Mutating a minibinder against the ribonuclease P protein component

A helical phenylalanine stood out on the target, the protein component of ribonuclease P, as an aromatic landmark in a site rich in arginine and lysine. The starting design was a 70-residue minibinder with three helices at this surface. All structures were computed, and each mutation's effect was judged from a prediction of the interface, with nothing measured.

Target sequence: MNNKKHIRFSLNKTERLKSRKAINLLFEKGKSLSQYPIKVIWLPQAPEKGLQAGFTVSSRHFKKATHRNRVKRLLRETYRLQKNELKLALQQEGNGLFLFFIYQGVDMPGFAVLYPVMGQLLNRLQKKMHENHQ

Starting binder: NIKKETLKKMRSILKEYKKWLLEQADWELQDVEDPESEEGEEEMKENDEYIDLAIDTKTIIEMIEEELAQ

Here is the predicted structure of the unmutated complex.
């Protein structure tokens, strides 16, 4: 049983994918995985890179920056609340991972819709990382 | 075959376009929550358009690579 000190839902600076080099590499060599309305570009990394995630919204259906930023916050929040299982699995297997999540839906999403979709997508990523390790 | 050579040429061009788009994007603007000015909102819109095009271009490249693998 984990104590309360080990159950952390923060998304600190080292978990944010912000390096131009890392993002360029991810767009060049990363693979795509989709669970509508979320798409993720993912690329395995060395364990010292840890788990890093970035978030964006396709501008095609959201004209206002404030609406796009609201969706980005929902992506980050649903990820933040569910990332720890993947993070632990990566640590146990000696892997790092770069992620870039994209919302591609046409409507403003609710938390109740995104939360399970993000969870399913993270489970699929964990399975793919385990298959690559073996 | 001519179709496969055309697809390879398109892939090469699109890879260069994607690289240029990523060079235009300002990843620090991804952390700006709400713009305080009309200039800030326009800057974020332009930045989001560069990123959106980079994502679209990567998707097209992936479709080309899938076709070439058949």
């Amino acid at each position: 049983m984990n104590n309360k000190k080990h159950i952390r839902f923060s998304l600190n600076k080292t978990e944010r994918l912000k390096s131009r080099k890392a993002i360029n590499l991810l767009f060049e060599k990363g693979k795509s995985l989709s669970q509508y309305p979320i798409k993720v570009i993912w690329l395995p990394q060395a364990p010292e890179k840890g788990l890093q995630a970035g978030f964006t919204v396709s501008s095609r259906h959201f004209k206002k920056a404030t609406h796009r930023n609201r969706v980005k916050r929902l992506l980050r929040e649903t990820y933040r609340l569910q990332k720890n299982e993947l993070k632990l699995a990566l640590q146990q297997e000696g892997n790092g991972l770069f992620l870039f999540f994209i919302y591609q839906g046409v409507d403003m999403p609710g938390f109740a819709v995104l939360y399970p979709v993000m969870g399913q997508l993270l489970n699929r990523l964990q399975k793919k990382m385990h298959e690559n390790h073996q | 075959n001519i179709k496969k050579e055309t697809l390879k040429k398109m892939r090469s061009i699109l890879k260069e376009y994607k690289k240029w788009l990523l060079e235009q994007a300002d990843w620090e603007l991804q952390d700006v929550e709400d713009p305080e000015s009309e200039e800030g909102e326009e800057e974020m819109k332009e930045n989001d358009e560069y990123i959106d095009l980079a994502i679209d271009t990567k998707t097209i490249i992936e479709m080309i690579e899938e076709e070439l693998a058949q």

The first mutant carried Q30H in binder helix 2, where the glutamine only grazed target F55, T56, K72 and R76. The mutation was predicted to stabilize the complex, and this mutant became the current lead. H30 hydrogen-bonded to target T56, packed against T56 and K72, and bonded to K72 through its own backbone. A rigid, polar ring probably filled this spot better than a flexible amide.

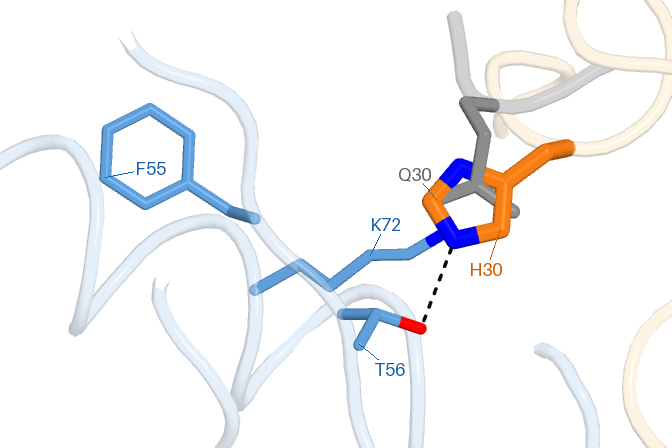
Q30H beside target F55, T56 and K72, with the old side chain gray, the new one orange and target residues blue. These views use one predicted model apiece and draw its polar contacts as dashes; a bond that most other predictions lack is treated as absent in the text.

E49N changed a helix 3 glutamate that brushed target S59. Predicted stability was essentially unchanged, and the current lead stayed. The asparagine made equally marginal contact, suggesting that the charge had contributed little.

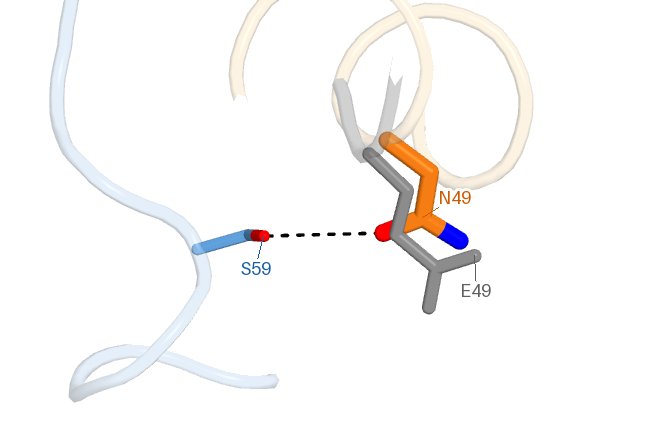
E49N near target S59.

I60L altered a helix 3 residue with no persistent target contact. The modelled complex was neither stabilized nor destabilized, so I60 was kept. Leucine did not engage the target either.

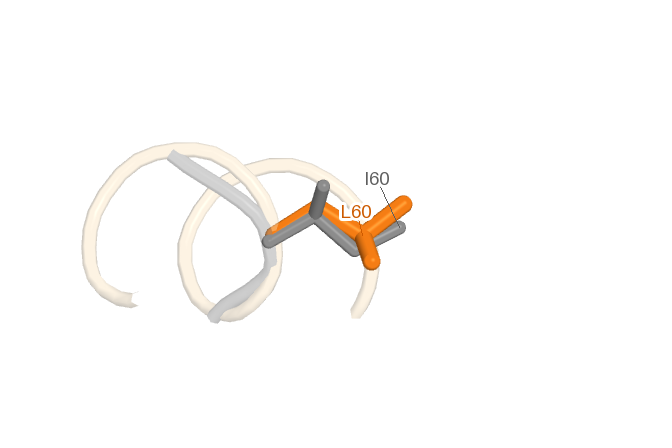
I60L, with no target residue close enough to draw.

E33D and I55V came together. Binder loop residue E33 had a backbone hydrogen bond to target N69 and a salt bridge to R73, while I55 in helix 3 rested on target F27 and I102. The pair was predicted to destabilize the complex severely and was dropped. No reliable pose emerged, so contacts could not explain the result, and neither mutation could be blamed alone.

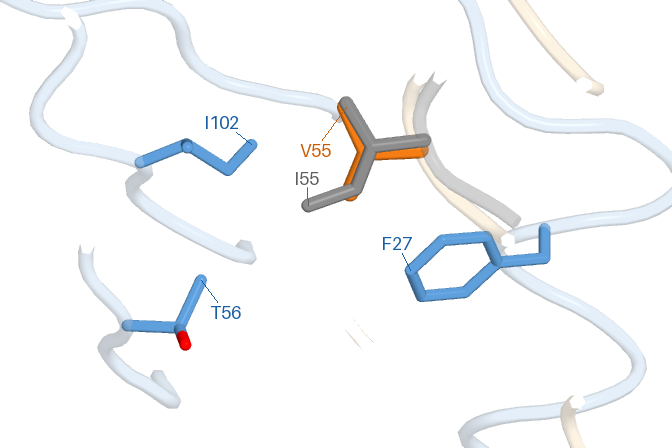
I55V with target F27, T56 and I102.

The next mutant combined K18M, E23N, E33D and E49N. In helix 1, binder K18 lay against target F27 and bonded to its backbone, and the backbone of E23 bonded to target R20. E33 held target N69 and R73, and E49 skimmed target S59. Together the mutations were predicted to stabilize the complex, and all four entered the current lead. M18 kept the F27 packing, N23 added a hydrogen bond to target N24, and D33 kept N69 while switching its salt bridge to target R76. N49 remained peripheral, and binder A54 lost contact with F27. A nonpolar neighbor for the ring and the new polar contacts were plausible contributors.

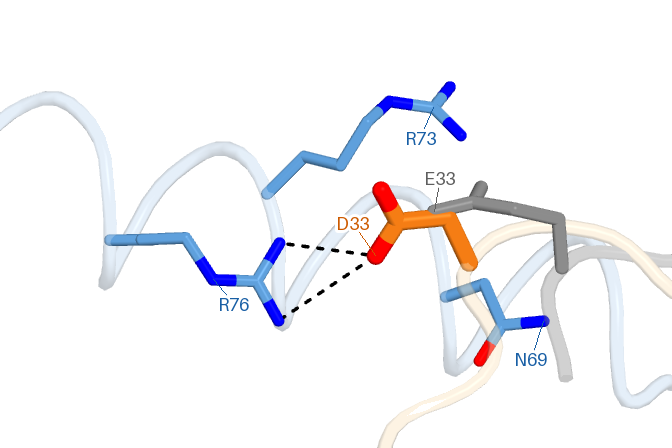
E33D with target N69, R73 and R76.

E62L replaced a helix 3 glutamate that hydrogen-bonded to target S32 and paired with K39. Computed stability hardly moved, and the mutation was not retained. Leucine only brushed target G30 and S32, and binder K58 slipped off target I41, so the lost contacts appeared dispensable here.

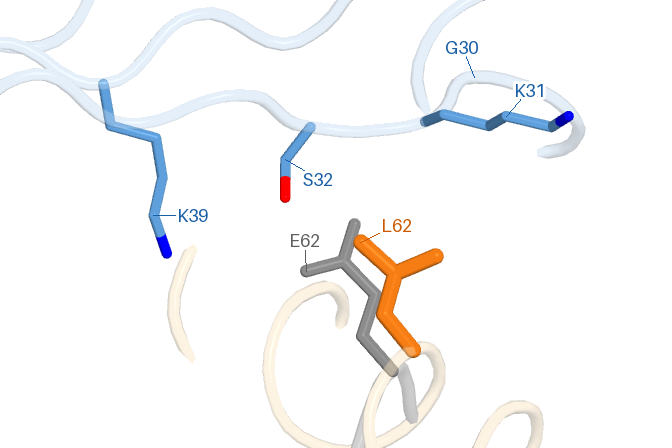
E62L beside target G30, K31, S32 and K39.

D31N neutralized a helix 2 aspartate that formed salt bridges with target R16 and K18. The prediction was about level with the current lead, which stood. N31 barely reached target K18, and binder E62 lost its bridge to target K39. Exposed ion pairs often yield little net energy because water competes for them, which may have applied here.

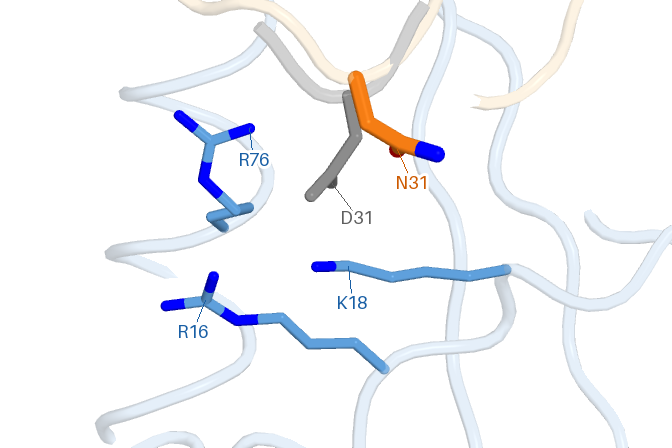
D31N with target R16, K18 and R76.

D33I was paired with D48E. Binder D33 had engaged target N69 and R76, and D48 in helix 3 had bridged to target R68. This mutant was predicted to destabilize the complex and was set aside. E48 reached both R68 and K72 of the target, and binder I51 gained packing on target T56, but I33 had no lasting contact. Binder W27 lost target R20, and H30 lost target F55 and T56. The extra salt bridge apparently could not offset a released loop and a disturbed helix 2.

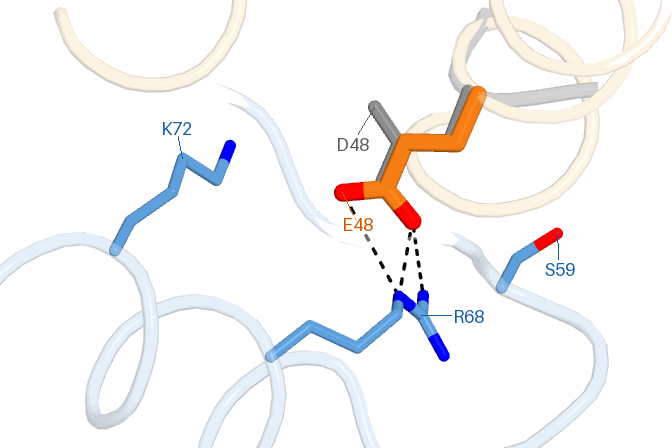
D48E with target S59, R68 and K72.

L22I, H30E, D33E and E41R followed. L22 in helix 1 packed against target N24 and F27, with a backbone bond to R20. H30 contacted target F55, T56 and K72, D33 held target N69 and R76, and E41 in helix 3 leaned on target A65. Destabilization was predicted, and none was kept. I22 still packed but lost the R20 bond, E30 traded the histidine's contacts for a bridge to R76, and E33 and R41 were disengaged. New packing by binder W27, E28 and I51 seemed insufficient to cover these losses.

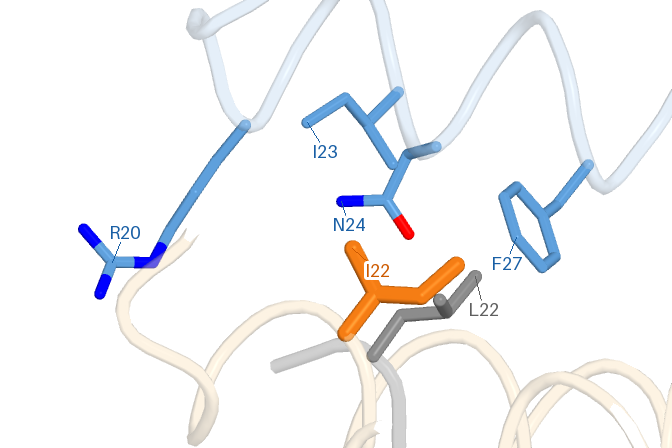
L22I among target R20, I23, N24 and F27.

M18K and D33E restored two starting residues, where M18 had touched target F27 and D33 target N69 and R76. The reversion was predicted to destabilize the complex, so M18 and D33 stayed. Binder K18 bonded to the F27 backbone without packing against that residue, E33 kept the aspartate's partners, and N23 lost its bond to target N24. This suggested that methionine, aspartate or both had contributed to the earlier gain.

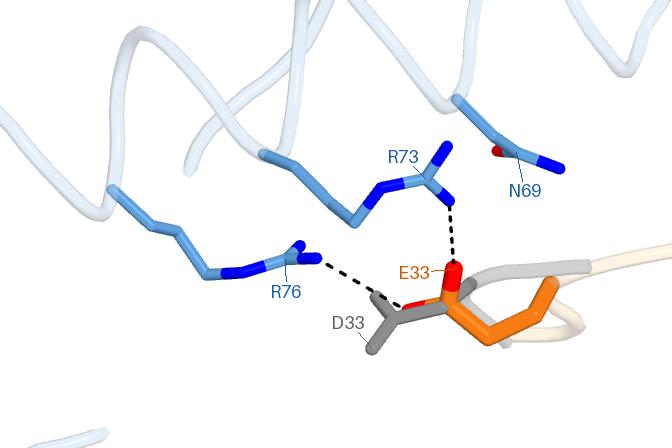
D33E with target N69, R73 and R76.

Another mutant carried D31E, D33Y, K45R and D56Y. Binder D31 had paired with target R16 and K18, and D33 with target N69 and R76. In helix 3, K45 grazed target R68 and D56 bridged to target R60. The modelled complex was destabilized, and the set was discarded. E31 and Y33 made no sustained contact, R45 put positive charge beside R68, and Y56 lay against R60. Binder H30 also lost its contacts, although D48, N49 and I51 gained some. Removing acids and crowding like charges probably suited this basic surface poorly.

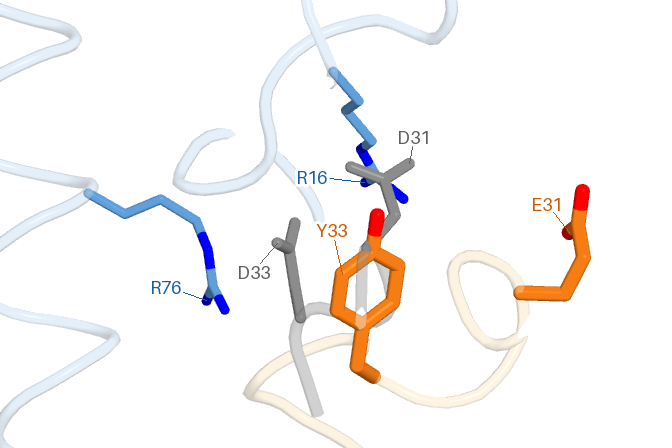
D31E and D33Y near target R16 and R76, with the old binder laid onto the new pose.

I55T and E62A changed the binder residue resting on target F27 and I102 and the one bonded to target S32 and K39. They were predicted to destabilize the complex and were not carried forward. T55 kept the same neighbors, whereas A62 lost contact. Since E62L had been tolerated, a polar hydroxyl in the hydrophobic patch was the likelier cause, though it was not tested alone.

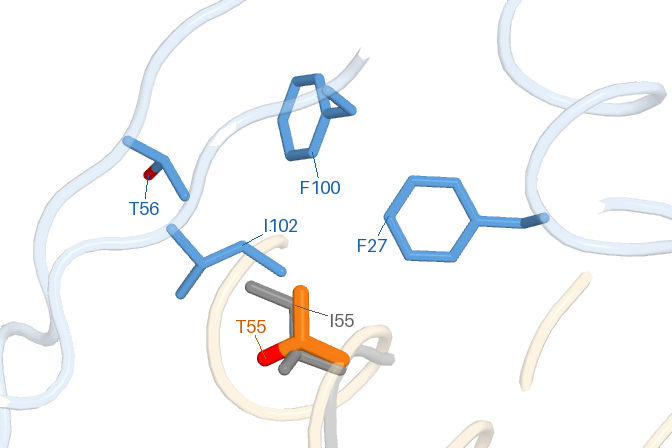
I55T with target F27, T56, F100 and I102.

D48G and D56K removed the helix 3 acids paired with target R68 and R60. No appreciable change in stability was predicted, and the current lead remained. G48 only skimmed target S59, and K56 sat near the like-charged R60. A new hydrogen bond from binder D52 to the R60 backbone may have compensated, or the bridges may have been worth little.

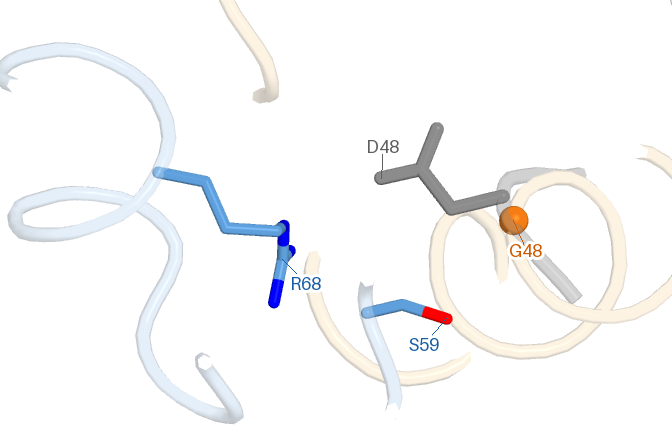
D48G near target S59 and R68.

M18N, H30E, D31Y and I55Y were tried together. Binder M18 and I55 had both rested on target F27, with I55 also on I102. H30 had contacted target F55, T56 and K72, and D31 target R16 and K18. A large destabilization was predicted, and all four were rejected. The pose was too uncertain to read contacts from. A polar amide and a bulky ring may have spoiled the packing around F27, but no mutation was isolated.

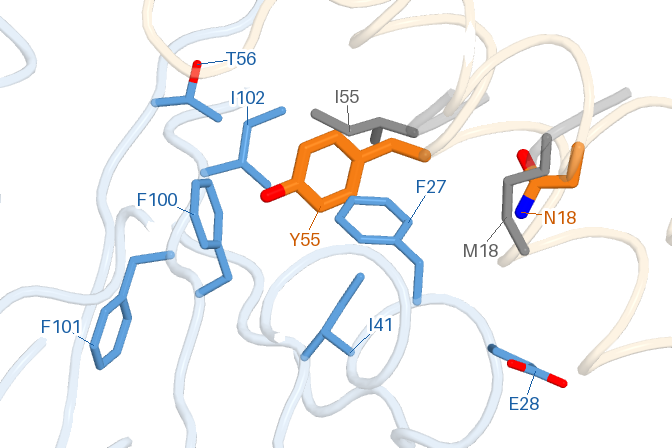
I55Y and M18N with target F27, I41, F100 and I102.

L22I returned alongside M44F. Binder L22 had contacted target R20, N24 and F27, and M44 in helix 3 had touched target A65. The pair proved neutral in the prediction and was left out. I22 retained the packing without the R20 bond, and F44 found no lasting partner. Binder E28 gained packing and a salt bridge with target K18, perhaps balancing the losses.

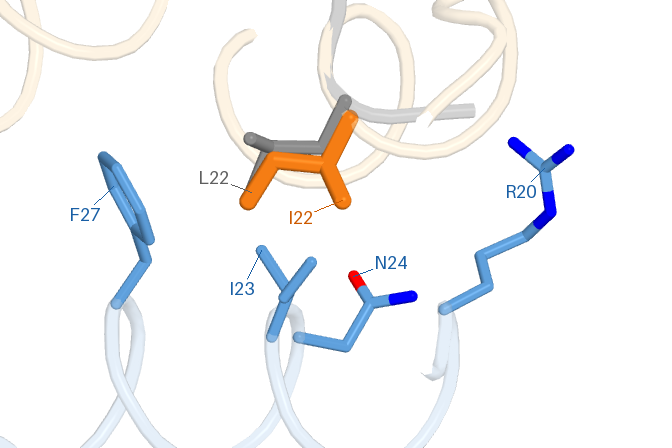
L22I beside target R20, I23, N24 and F27.

A25V and K45L changed a loop alanine whose backbone bonded to target R20 and the lysine grazing target R68. This mutant was predicted to stabilize the complex and took over as the current lead. V25 kept the bond, and L45 only skimmed target S59, K63 and R68. Binder N49, I51 and A54 gained contacts with target S59, T56 and F27, respectively, while E62 lost its bridge to target K39. Removing a positive charge may have let helix 3 settle closer, though valine could also have contributed.

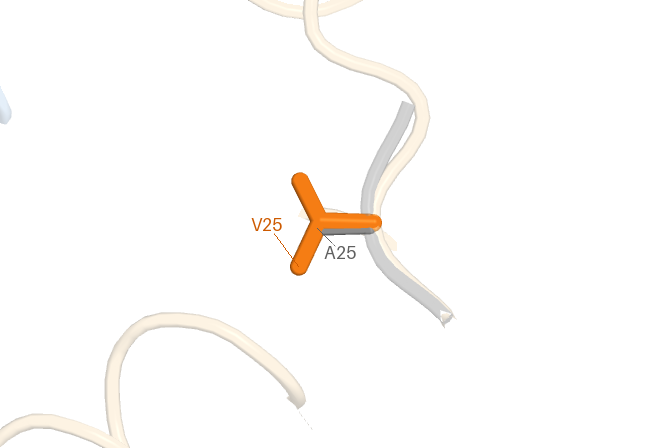
A25V, with no target residue near enough to draw.

G40Q and K58H both lay in helix 3. G40 had no regular target partner, while K58 packed against target F27 and I41 and bonded to the F27 and G30 backbones. Stabilization was predicted, and both joined the current lead. Q40 stayed unengaged. H58 kept the packing and the G30 bond and added target K31, making it the likelier contributor. Binder D52 and E62 gained packing on target R60 and S32, while N23 and N49 lost bonds to target R20 and S59.

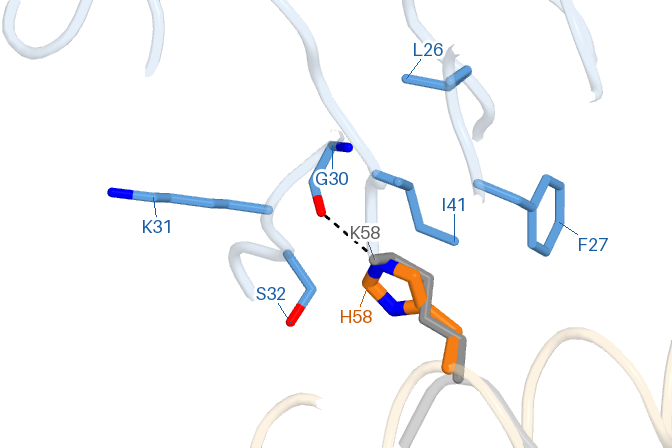
K58H among target F27, G30, K31 and I41.

D48A and I55V shortened the binder residues bridging to target R68 and resting on target F27 and I102. Computed stability stayed about level, and neither was adopted. A48 lay against R68, and V55 kept both partners. Binder D52 gained a bond to target S58 as H30 lost one to target T56. Valine thus seemed adequate here, suggesting that its earlier result depended on the surrounding sequence.

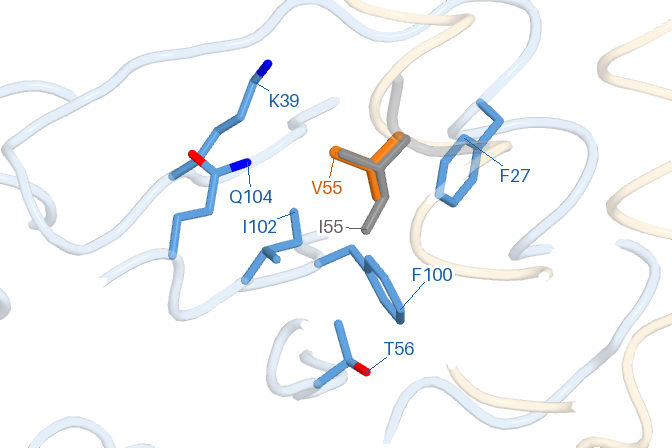
I55V with target F27, T56, F100 and I102.

L22Q, D33S, D56S and H58Y were combined. Binder L22 had contacted target R20, N24 and F27, D33 target N69, D56 target R60, and H58 target F27, G30, K31 and I41. The set was predicted to destabilize the complex and was dropped. Q22 held only N24, S33 kept the N69 bond, and S56 lost contact. Y58 exchanged K31 for target S32. Binder W27 and V32 gained contacts, while N23, H30 and I51 each lost one. Giving up the leucine's packing on F27 was one plausible cost among several.

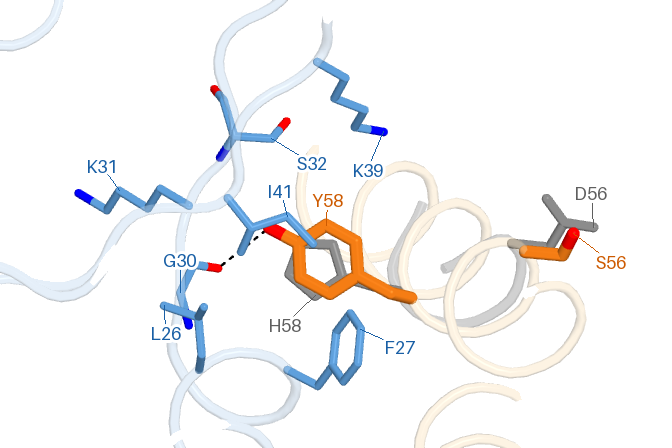
H58Y and D56S with target F27, G30, S32 and I41.

The best design carried K18M, E23N, A25V, Q30H, E33D, G40Q, K45L, E49N and K58H. It was predicted to form a far more stable complex than the starting binder, with a confidently modelled interface.

Final binder: NIKKETLKKMRSILKEYMKWLLNQVDWELHDVDDPESEEQEEEMLENDNYIDLAIDTHTIIEMIEEELAQ

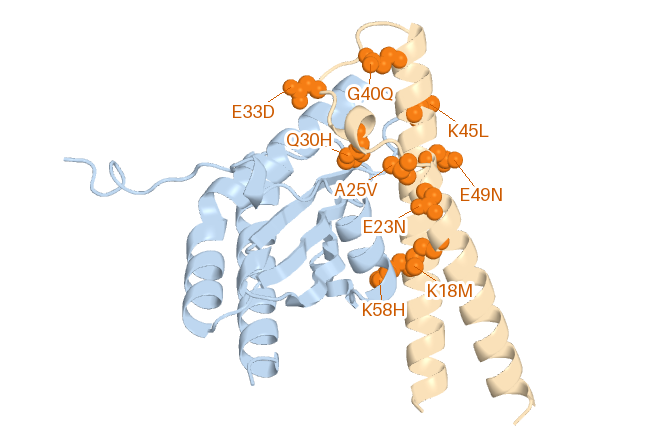
The final complex, with the target pale blue, the binder pale orange and side chains that differ from the start as orange spheres.

The predictions favored surrounding target F27 with nonpolar side chains at binder positions 18, 22, 54 and 55, plus histidine at 58, while binder W27 and I51 covered target F100. Histidine at 30, against target F55, T56 and K72, gave the only gain traced to a single mutation. Aspartate at 33, its backbone bonded to target N69, also appeared favored, since every mutant replacing it fared worse, though always alongside other changes. The salt bridges from binder positions 31, 48, 56 and 62 could be lost with little predicted cost, so shape seemed to matter more than added charge pairs. The combined mutants argued against polar residues at 18, 22 or 55, glutamate at 30, bulky residues at 33 and, more tentatively, positive charge at 45.